# A minibinder for a gammaproteobacterial response regulator

## The target and its site

The target was a response regulator from Gammaproteobacteria, possibly a single domain of the full protein.

Target sequence: MIIERRNTISIKVLIVDDEEIILEEASETLTEEGYECFVAIGVKAAVEIIETTPGISLILTDLRMPGESGADLIKMVEEKFGQDIKFIVMSGHAFPTIETDDIDLDLYPFLRKPLDIENLIEMVDSVLETKE

The 94-residue starting binder: GVKIEYRPGGNAALKIENDDLLIKLFAGGEKRVIIQVFDKKNPDIPPNFFKFPKNPKEILKDPKETLKLLEEVAKYMKKEKAEKLLKIAREVLQ

Predicted structure:
């Protein structure tokens, strides 16, 4: 009898973007890599998921969303839920635009949209130290 | 001018920046330093990406260790960008 042992990691990743196509593509990619993915269409939905889902390890967030920005999300999460959650910032621009003095976005890992599947996997794996 | 900023803690990060380059170094966790190097004058070029198996808390707060790491990664970069990286790294980490 061959027992196929899957290294099932319940590492939880939250993906936040106002574009459903991005949420779908990123979650499919990361689910195939063994991550447990949650998706939020914006900051309000993201906060609700964080409040009801213990153990989220990483938030992958777009910067420019209607209403509150990804910078607002980072600030809220770090203030309210502690600082063990990691962040990766996504943007359609080559660099994050400076939004406020509250958060220096250059101190966070960055992925440019449109997302390259290989770059997404490599960044997430590296930040979470899941695959050597 | 040259800017340098360090964020301590479990999500430790270091930013080094001048007019030519933005260098970001991150804790990947406790076992890995992640490095992105952006060319600010050619923003459509993807950043270089490196990972190095060292404890970020030991490397990122120590300028001498950070400089050694950047000298190592420069060996894998195009000559012109590597020269720009070494210039800024030595200026702020020496």
């Amino acid at each position: 009898m061959i027992i196929e042992r899957r290294n099932t990691i319940s590492i939880k990743v939250l993906i936040v973007d106002d574009e459903e196509i991005i949420l779908e593509e990123a979650s499919e990619t990361l689910t195939e890599e063994g991550y447990e993915c949650f998706v939020a269409i914006g900051v309000k939905a993201a906060v609700e998921i964080i409040e009801t889902t213990p153990g989220i390890s990483l938030i992958l967030t777009d910067l420019r969303m209607p209403g509150e920005s990804g910078a607002d999300l980072i600030k809220m999460v770090e203030e309210k839920f502690g600082q063990d959650i990691k962040f990766i910032v996504m943007s359609g621009h080559a660099f994050p635009t400076i939004e406020t003095d509250d958060i220096d976005l250059d101190l966070y890992p960055f992925l440019r949209k449109p997302l390259d599947i290989e770059n997404l996997i490599e960044m997430v794996d590296s930040v979470l130290e899941t695959k050597e | 001018g040259v800017k340098i900023e360090y964020r301590p803690g479990g999500n430790a990060a270091l930013k080094i920046e001048n007019d030519d380059l933005l260098i970001k170094l991150f804790a990947g966790g406790e076992k890995r330093v992640i490095i992105q190097v952006f060319d600010k004058k050619n923003p459509d070029i993807p950043p270089n990406f490196f990972k190095f198996p060292k404890n970020p808390k030991e490397i990122l707060k120590d300028p001498k260790e950070t400089l050694k790491l950047l000298e190592e990664v420069a060996k894998y970069m195009k000559k012109e960008k590597a020269e720009k990286l070494l210039k800024i790294a030595r200026e702020v980490l020496q």

The site ran from target Gln83 and Lys86, across loops bearing Phe95 and Asp104 to Pro109, to a helix carrying Met123, Ser126 and Val127, with Glu129 just beyond. All structures and binding outcomes were computational predictions, not measurements. Each round mutated the best design so far, called the template.

## The binder's loops and neighboring strands

Round 1 combined R7V and G29N, which were predicted to weaken the interaction greatly. In binder strand 1, Arg7 had rested against target Leu107 and Tyr108 and hydrogen-bonded to both, while the loop backbone at Gly29 had bonded to target Glu129. The mutant could not be placed reliably on the target. Valine cannot make arginine's side-chain bonds, and the loop may have needed glycine's flexibility, but neither cause was isolated.

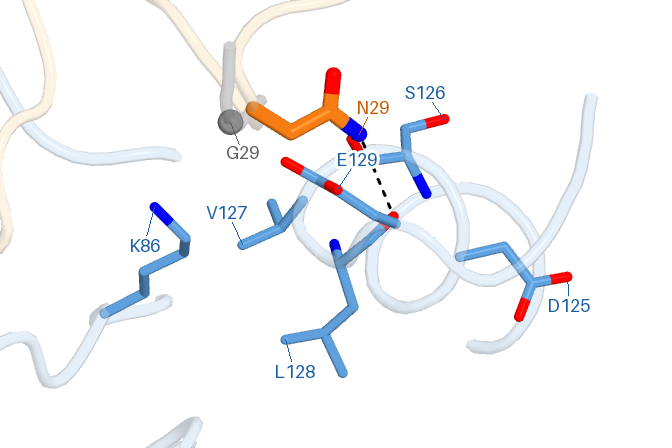
G29N near target Ser126, Val127 and Glu129, with the old side chain gray, the new one orange and target residues blue. Throughout, dashed lines are the polar contacts of just the one model drawn; the discussion ignores those that don't recur across predictions.

With G28F and F52K in round 2, the binder likely ranked above the template, and both were kept. Loop residue Gly28 had only grazed the target, whereas phenylalanine lay against target Lys86, Pro109 and Val127, a largely nonpolar surface suited to a ring. Lys52 brushed target Glu132, where Phe52 had made no lasting contact. Either mutation could have supplied the gain.

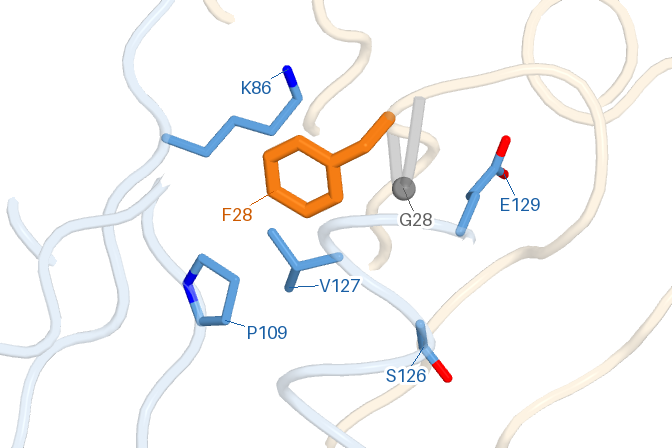
G28F with target Lys86, Pro109 and Val127.

After D39M and K40Q in round 3, predicted binding was worse than the template's. Binder position 39, in strand 4, still only skimmed target Phe95, and loop residue Gln40 leaned on that ring as lysine had. These contacts did not explain the decline.

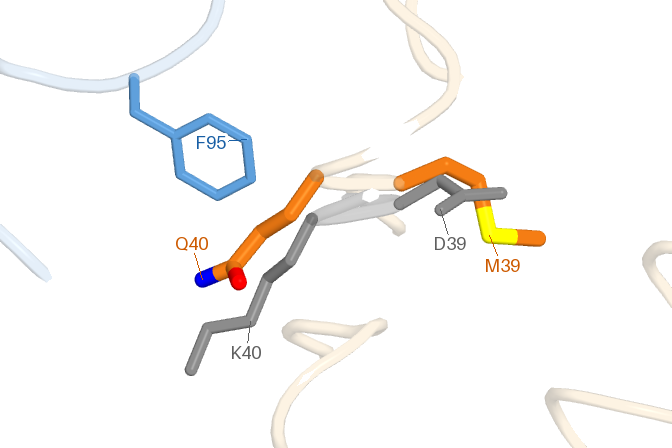
K40Q and D39M beside target Phe95.

Round 4 brought R32N and P47D, which strengthened the modelled interaction and entered the template. Like arginine, Asn32 in the binder's loop touched target Ser126 and kept a backbone bond to Glu129, but it exchanged a hydrogen bond to the Lys131 backbone for one to the Ser126 backbone. A short amide may suit this helix end. Position 47, in strand 5, stayed clear of the target, though an indirect contribution remained possible.

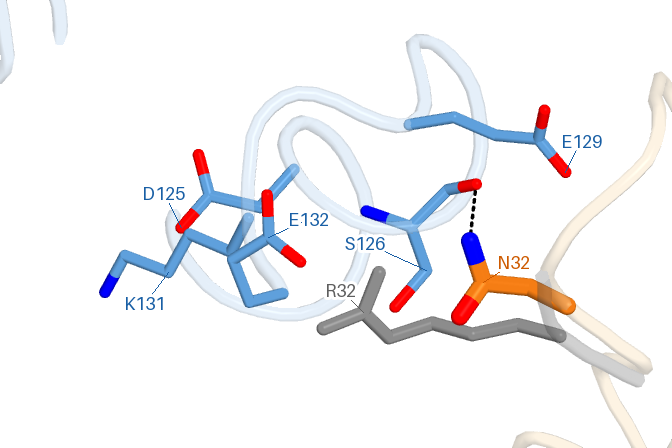
R32N with target Ser126, Glu129 and Lys131.

## Around target Phe95 and Asp104 to Pro109

With L22V and K40R in round 5, the binder was expected to rank below the template. Leu22, in strand 3, had spanned target Phe95 and Asp106, but the shorter valine reached only Phe95. Arg40 lost lysine's contact with Phe95, and binder Lys15 lost its salt bridge to target Asp104. Thinner coverage of this patch was a plausible cause.

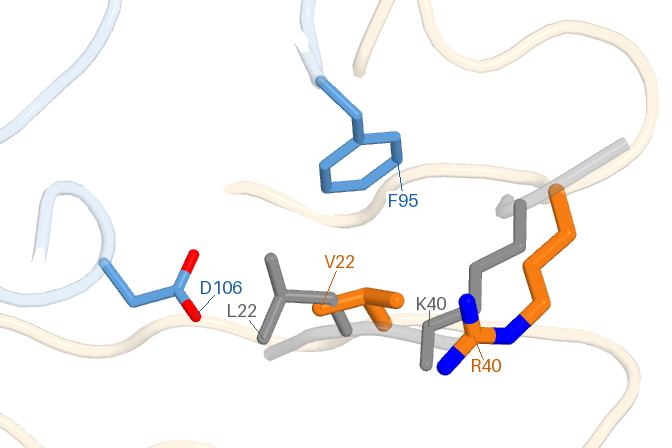
L22V and K40R near target Phe95 and Asp106.

In round 6, K15Y and L22F gave poorer computed binding than the template. Lys15, in strand 2, had formed salt bridges with target Asp104 and Asp106; tyrosine instead hydrogen-bonded to the backbone at Asp106 and Leu107. Phe22 retained leucine's contacts. Losing a positive charge beside two aspartates may have hurt, although the mutations' effects could not be separated.

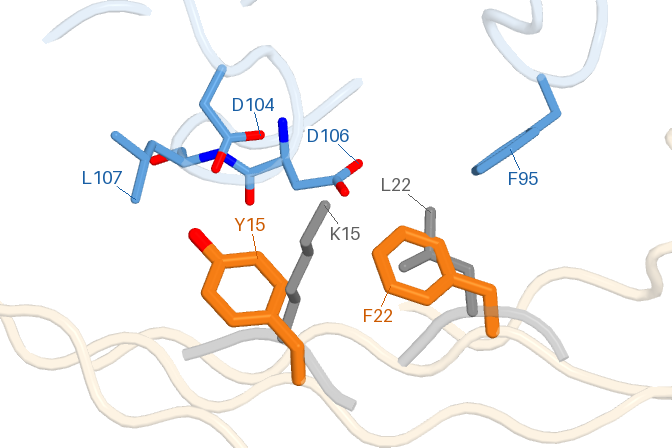
K15Y and L22F with target Phe95, Asp104, Asp106 and Leu107.

Round 7 tested E5L, which left the predicted interaction essentially unchanged and was not kept. In strand 1, leucine removed a negative charge near target Asp104 and met Leu107. Binder Lys15 lost its own contact with Leu107, perhaps offsetting any benefit.

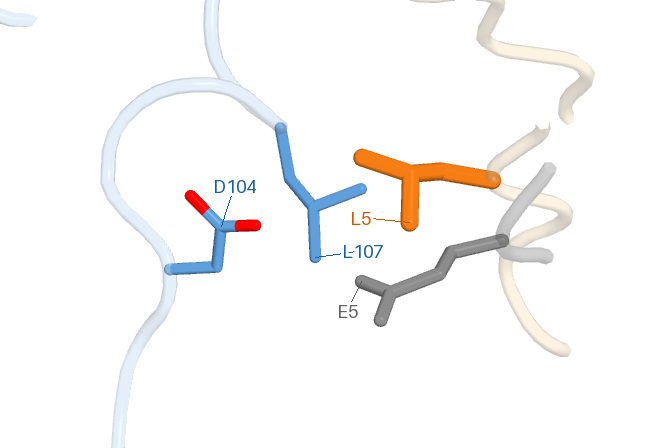
E5L near target Asp104 and Leu107.

With D44E in round 8, the binder likely ranked alongside the template, which stayed in place. Loop residue Asp44 had hydrogen-bonded to the backbone of target Ala94 and rested against Arg112. The longer glutamate only grazed them, suggesting that these contacts mattered little.

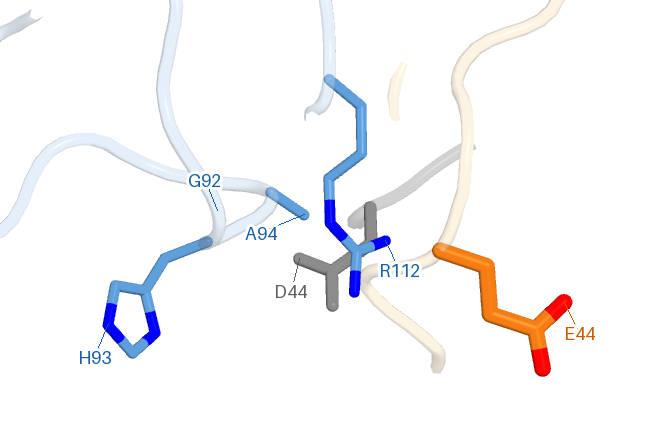
D44E near target Ala94 and Arg112.

After F26E and N48A in round 9, predicted binding fell far below the template's. Phe26, in strand 3, had covered target Leu107, Tyr108 and Pro109, while glutamate retained only Pro109. In strand 5, alanine removed Asn48's hydrogen bond to target Asn119. Putting a charge on a hydrophobic patch seemed the likelier cause, but it was not tested alone.

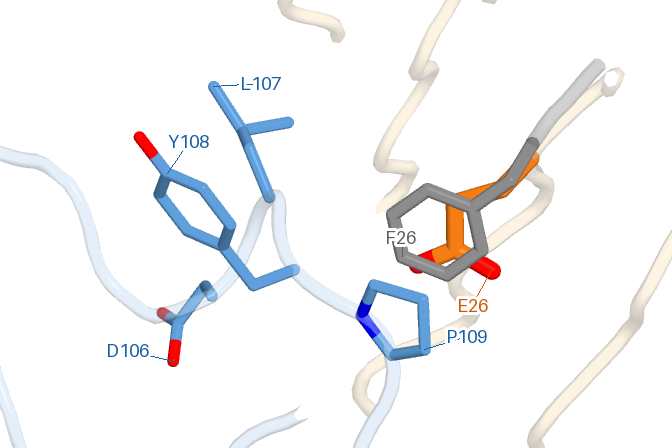
F26E with target Leu107, Tyr108 and Pro109.

## The edges of the site

Round 10 introduced E30H, which made little difference to the modelled interaction and was not retained. Both residues in this binder loop bonded to target Glu129 through their backbone, which probably explained the tolerance.

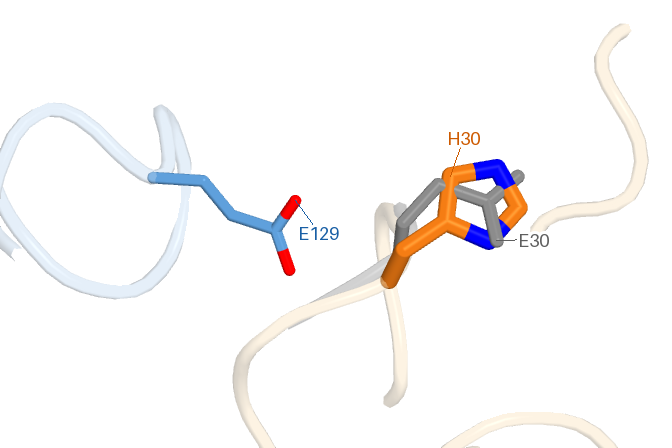
E30H beside target Glu129.

With N11T and A13S in round 11, the binder was predicted to rank level with the template, so neither was adopted. Loop residue Asn11 had no persistent contact in this template, and threonine merely brushed target Lys86. In strand 2, serine gave up alanine's faint contact with target Leu107. Apparently little had been at stake.

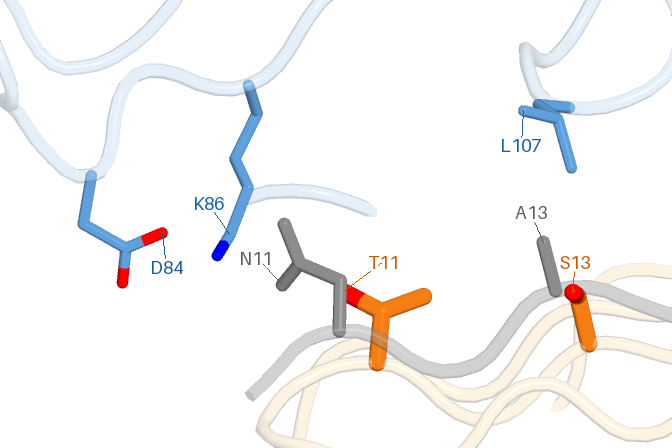
N11T and A13S near target Lys86 and Leu107.

## Binder strands 2 and 3

After A13Y and K24R in round 12, computed binding was worse than the template's. Tyr13 pressed against target Asp106 and Leu107. Arg24 kept lysine's hydrogen bond to the backbone of target Tyr108 and added one to that of Asp106. However, binder Lys15 lost both its salt bridge to Asp104 and its contact with Leu107, so the larger side chains may have crowded it.

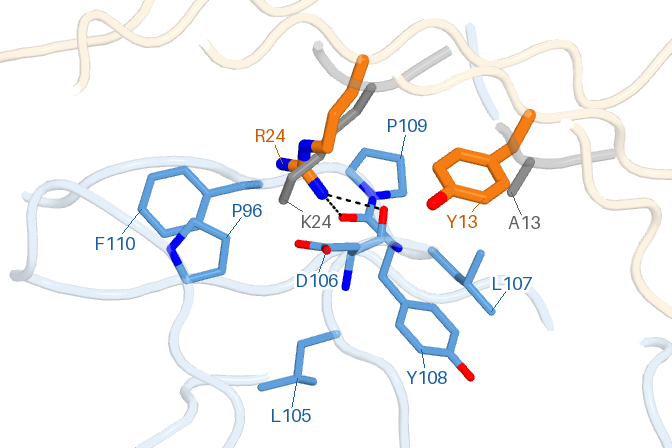
K24R and A13Y with target Asp106, Leu107 and Tyr108.

Round 13 tested L22E alone, and it weakened the predicted interaction. Glutamate gave up leucine's contacts with target Phe95 and Asp106 and placed a negative charge near the latter. Binder Lys15 again lost its bridge to Asp104. Repulsion and lost nonpolar contact probably both contributed.

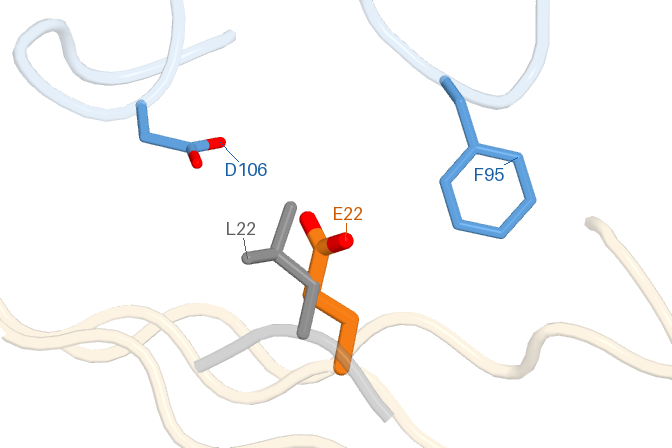
L22E near target Phe95 and Asp106.

With L22F alone in round 14, the binder likely ranked below the template. The ring touched target Phe95 but no longer Asp106, and binder Phe38 and Phe50 lost contact with target Ala94 and Ser126, respectively. This mutation could therefore have accounted for round 6 as well. Every design that replaced Leu22 scored lower, suggesting that its shape mattered along with its hydrophobicity.

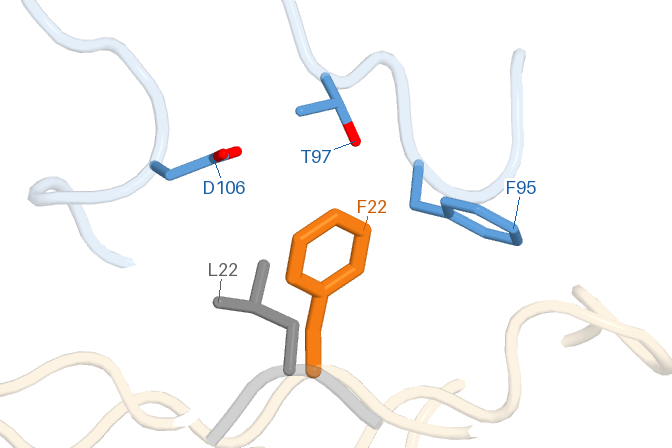
L22F near target Phe95 and Asp106.

## Binder strand 1 and the loops facing target Gln83 and Lys86

After G10P in round 15, predicted binding was better than the template's, and the mutation was carried forward. Glycine had made no lasting contact, whereas proline sat against target Gln83. Binder Asn11 gained hydrogen bonds to the Gln83 backbone and to Lys86, and the backbone of binder Phe28 also bonded to Lys86. Proline's rigidity may have held the loop in a suitable shape.

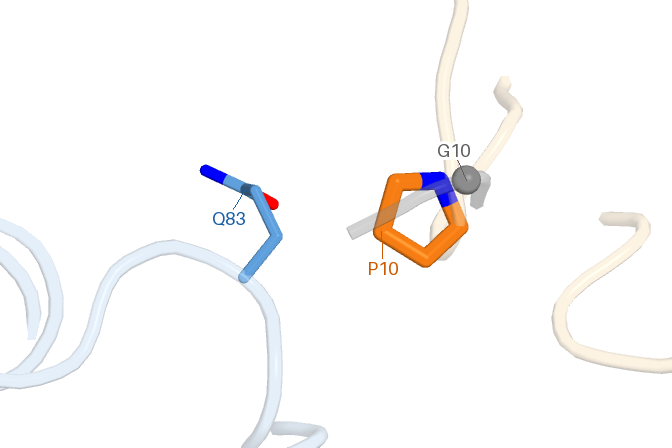
G10P beside target Gln83.

Round 16 paired E5K with F28G, which left the computed interaction about the same, and neither was kept. Lys5 replaced a likely repulsion with a salt bridge to target Asp104 and also touched Leu107. Gly28 preserved the backbone bond to target Lys86 but lost the ring's contacts with Lys86, Pro109 and Val127. Either a gain and a loss cancelled, or neither mattered much.

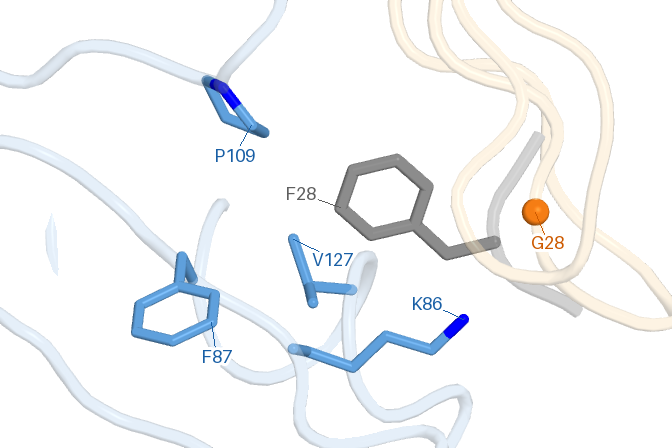
F28G near target Lys86, Pro109 and Val127.

With R7Q and P10V in round 17, the binder was expected to rank below the template. Gln7 still met target Leu107 and Tyr108 and hydrogen-bonded to the latter, but lacked arginine's bond to the Leu107 backbone. Val10 drew away from target Gln83, and the hydrogen bonds gained in round 15 disappeared. That was consistent with a role for proline, although R7Q could have contributed.

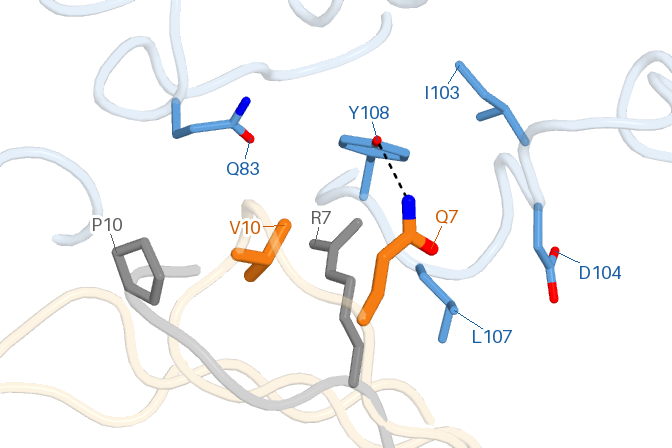
R7Q and P10V near target Gln83, Leu107 and Tyr108.

## What this target wants from a binder

The best design came from round 15 and carried G10P, G28F, R32N, P47D and F52K. It was predicted to bind far better than the starting design, with a confidently modelled interface.

Final sequence: GVKIEYRPGPNAALKIENDDLLIKLFAFGEKNVIIQVFDKKNPDIPDNFFKKPKNPKEILKDPKETLKLLEEVAKYMKKEKAEKLLKIAREVLQ

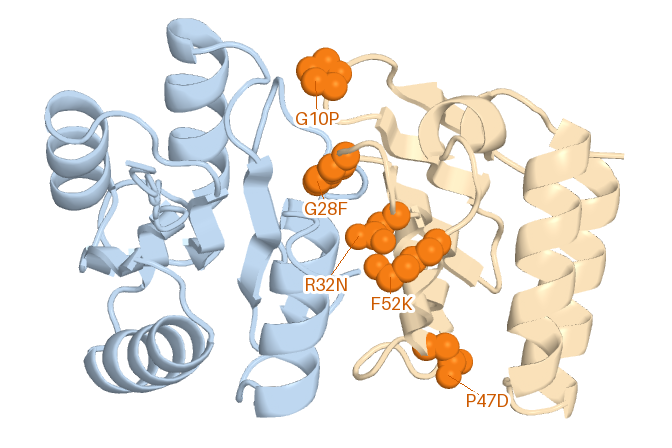
The final complex, with the target pale blue, the binder pale orange and side chains that differ from the start shown as orange spheres.

The predictions favored a nonpolar center, with binder Leu22 against target Phe95 and Asp106, and binder Phe26 over target Leu107 to Pro109. Binder Ile34, Phe38 and Phe50, never mutated, extended this coverage to target Phe110 and the helix. Around the center, the favored designs had binder Lys15 beside the target's two aspartates, Arg7 and Lys24 bonding to the Leu107–Tyr108 backbone, and Pro10 with Asn11 at target Gln83 and Lys86. Binder Asn32 beside target Ser126 and Phe28 over target Val127 arrived in successful pairs, but neither was shown to be essential.

Binder positions 5, 30 and 44 tolerated the substitutions tried. The predictions argued most directly against an acid or an aromatic ring at position 22. Evidence from paired mutations also cautioned against a negative charge at 26, added bulk at 13 and 24, and replacing Arg7, Gly29 or Lys40.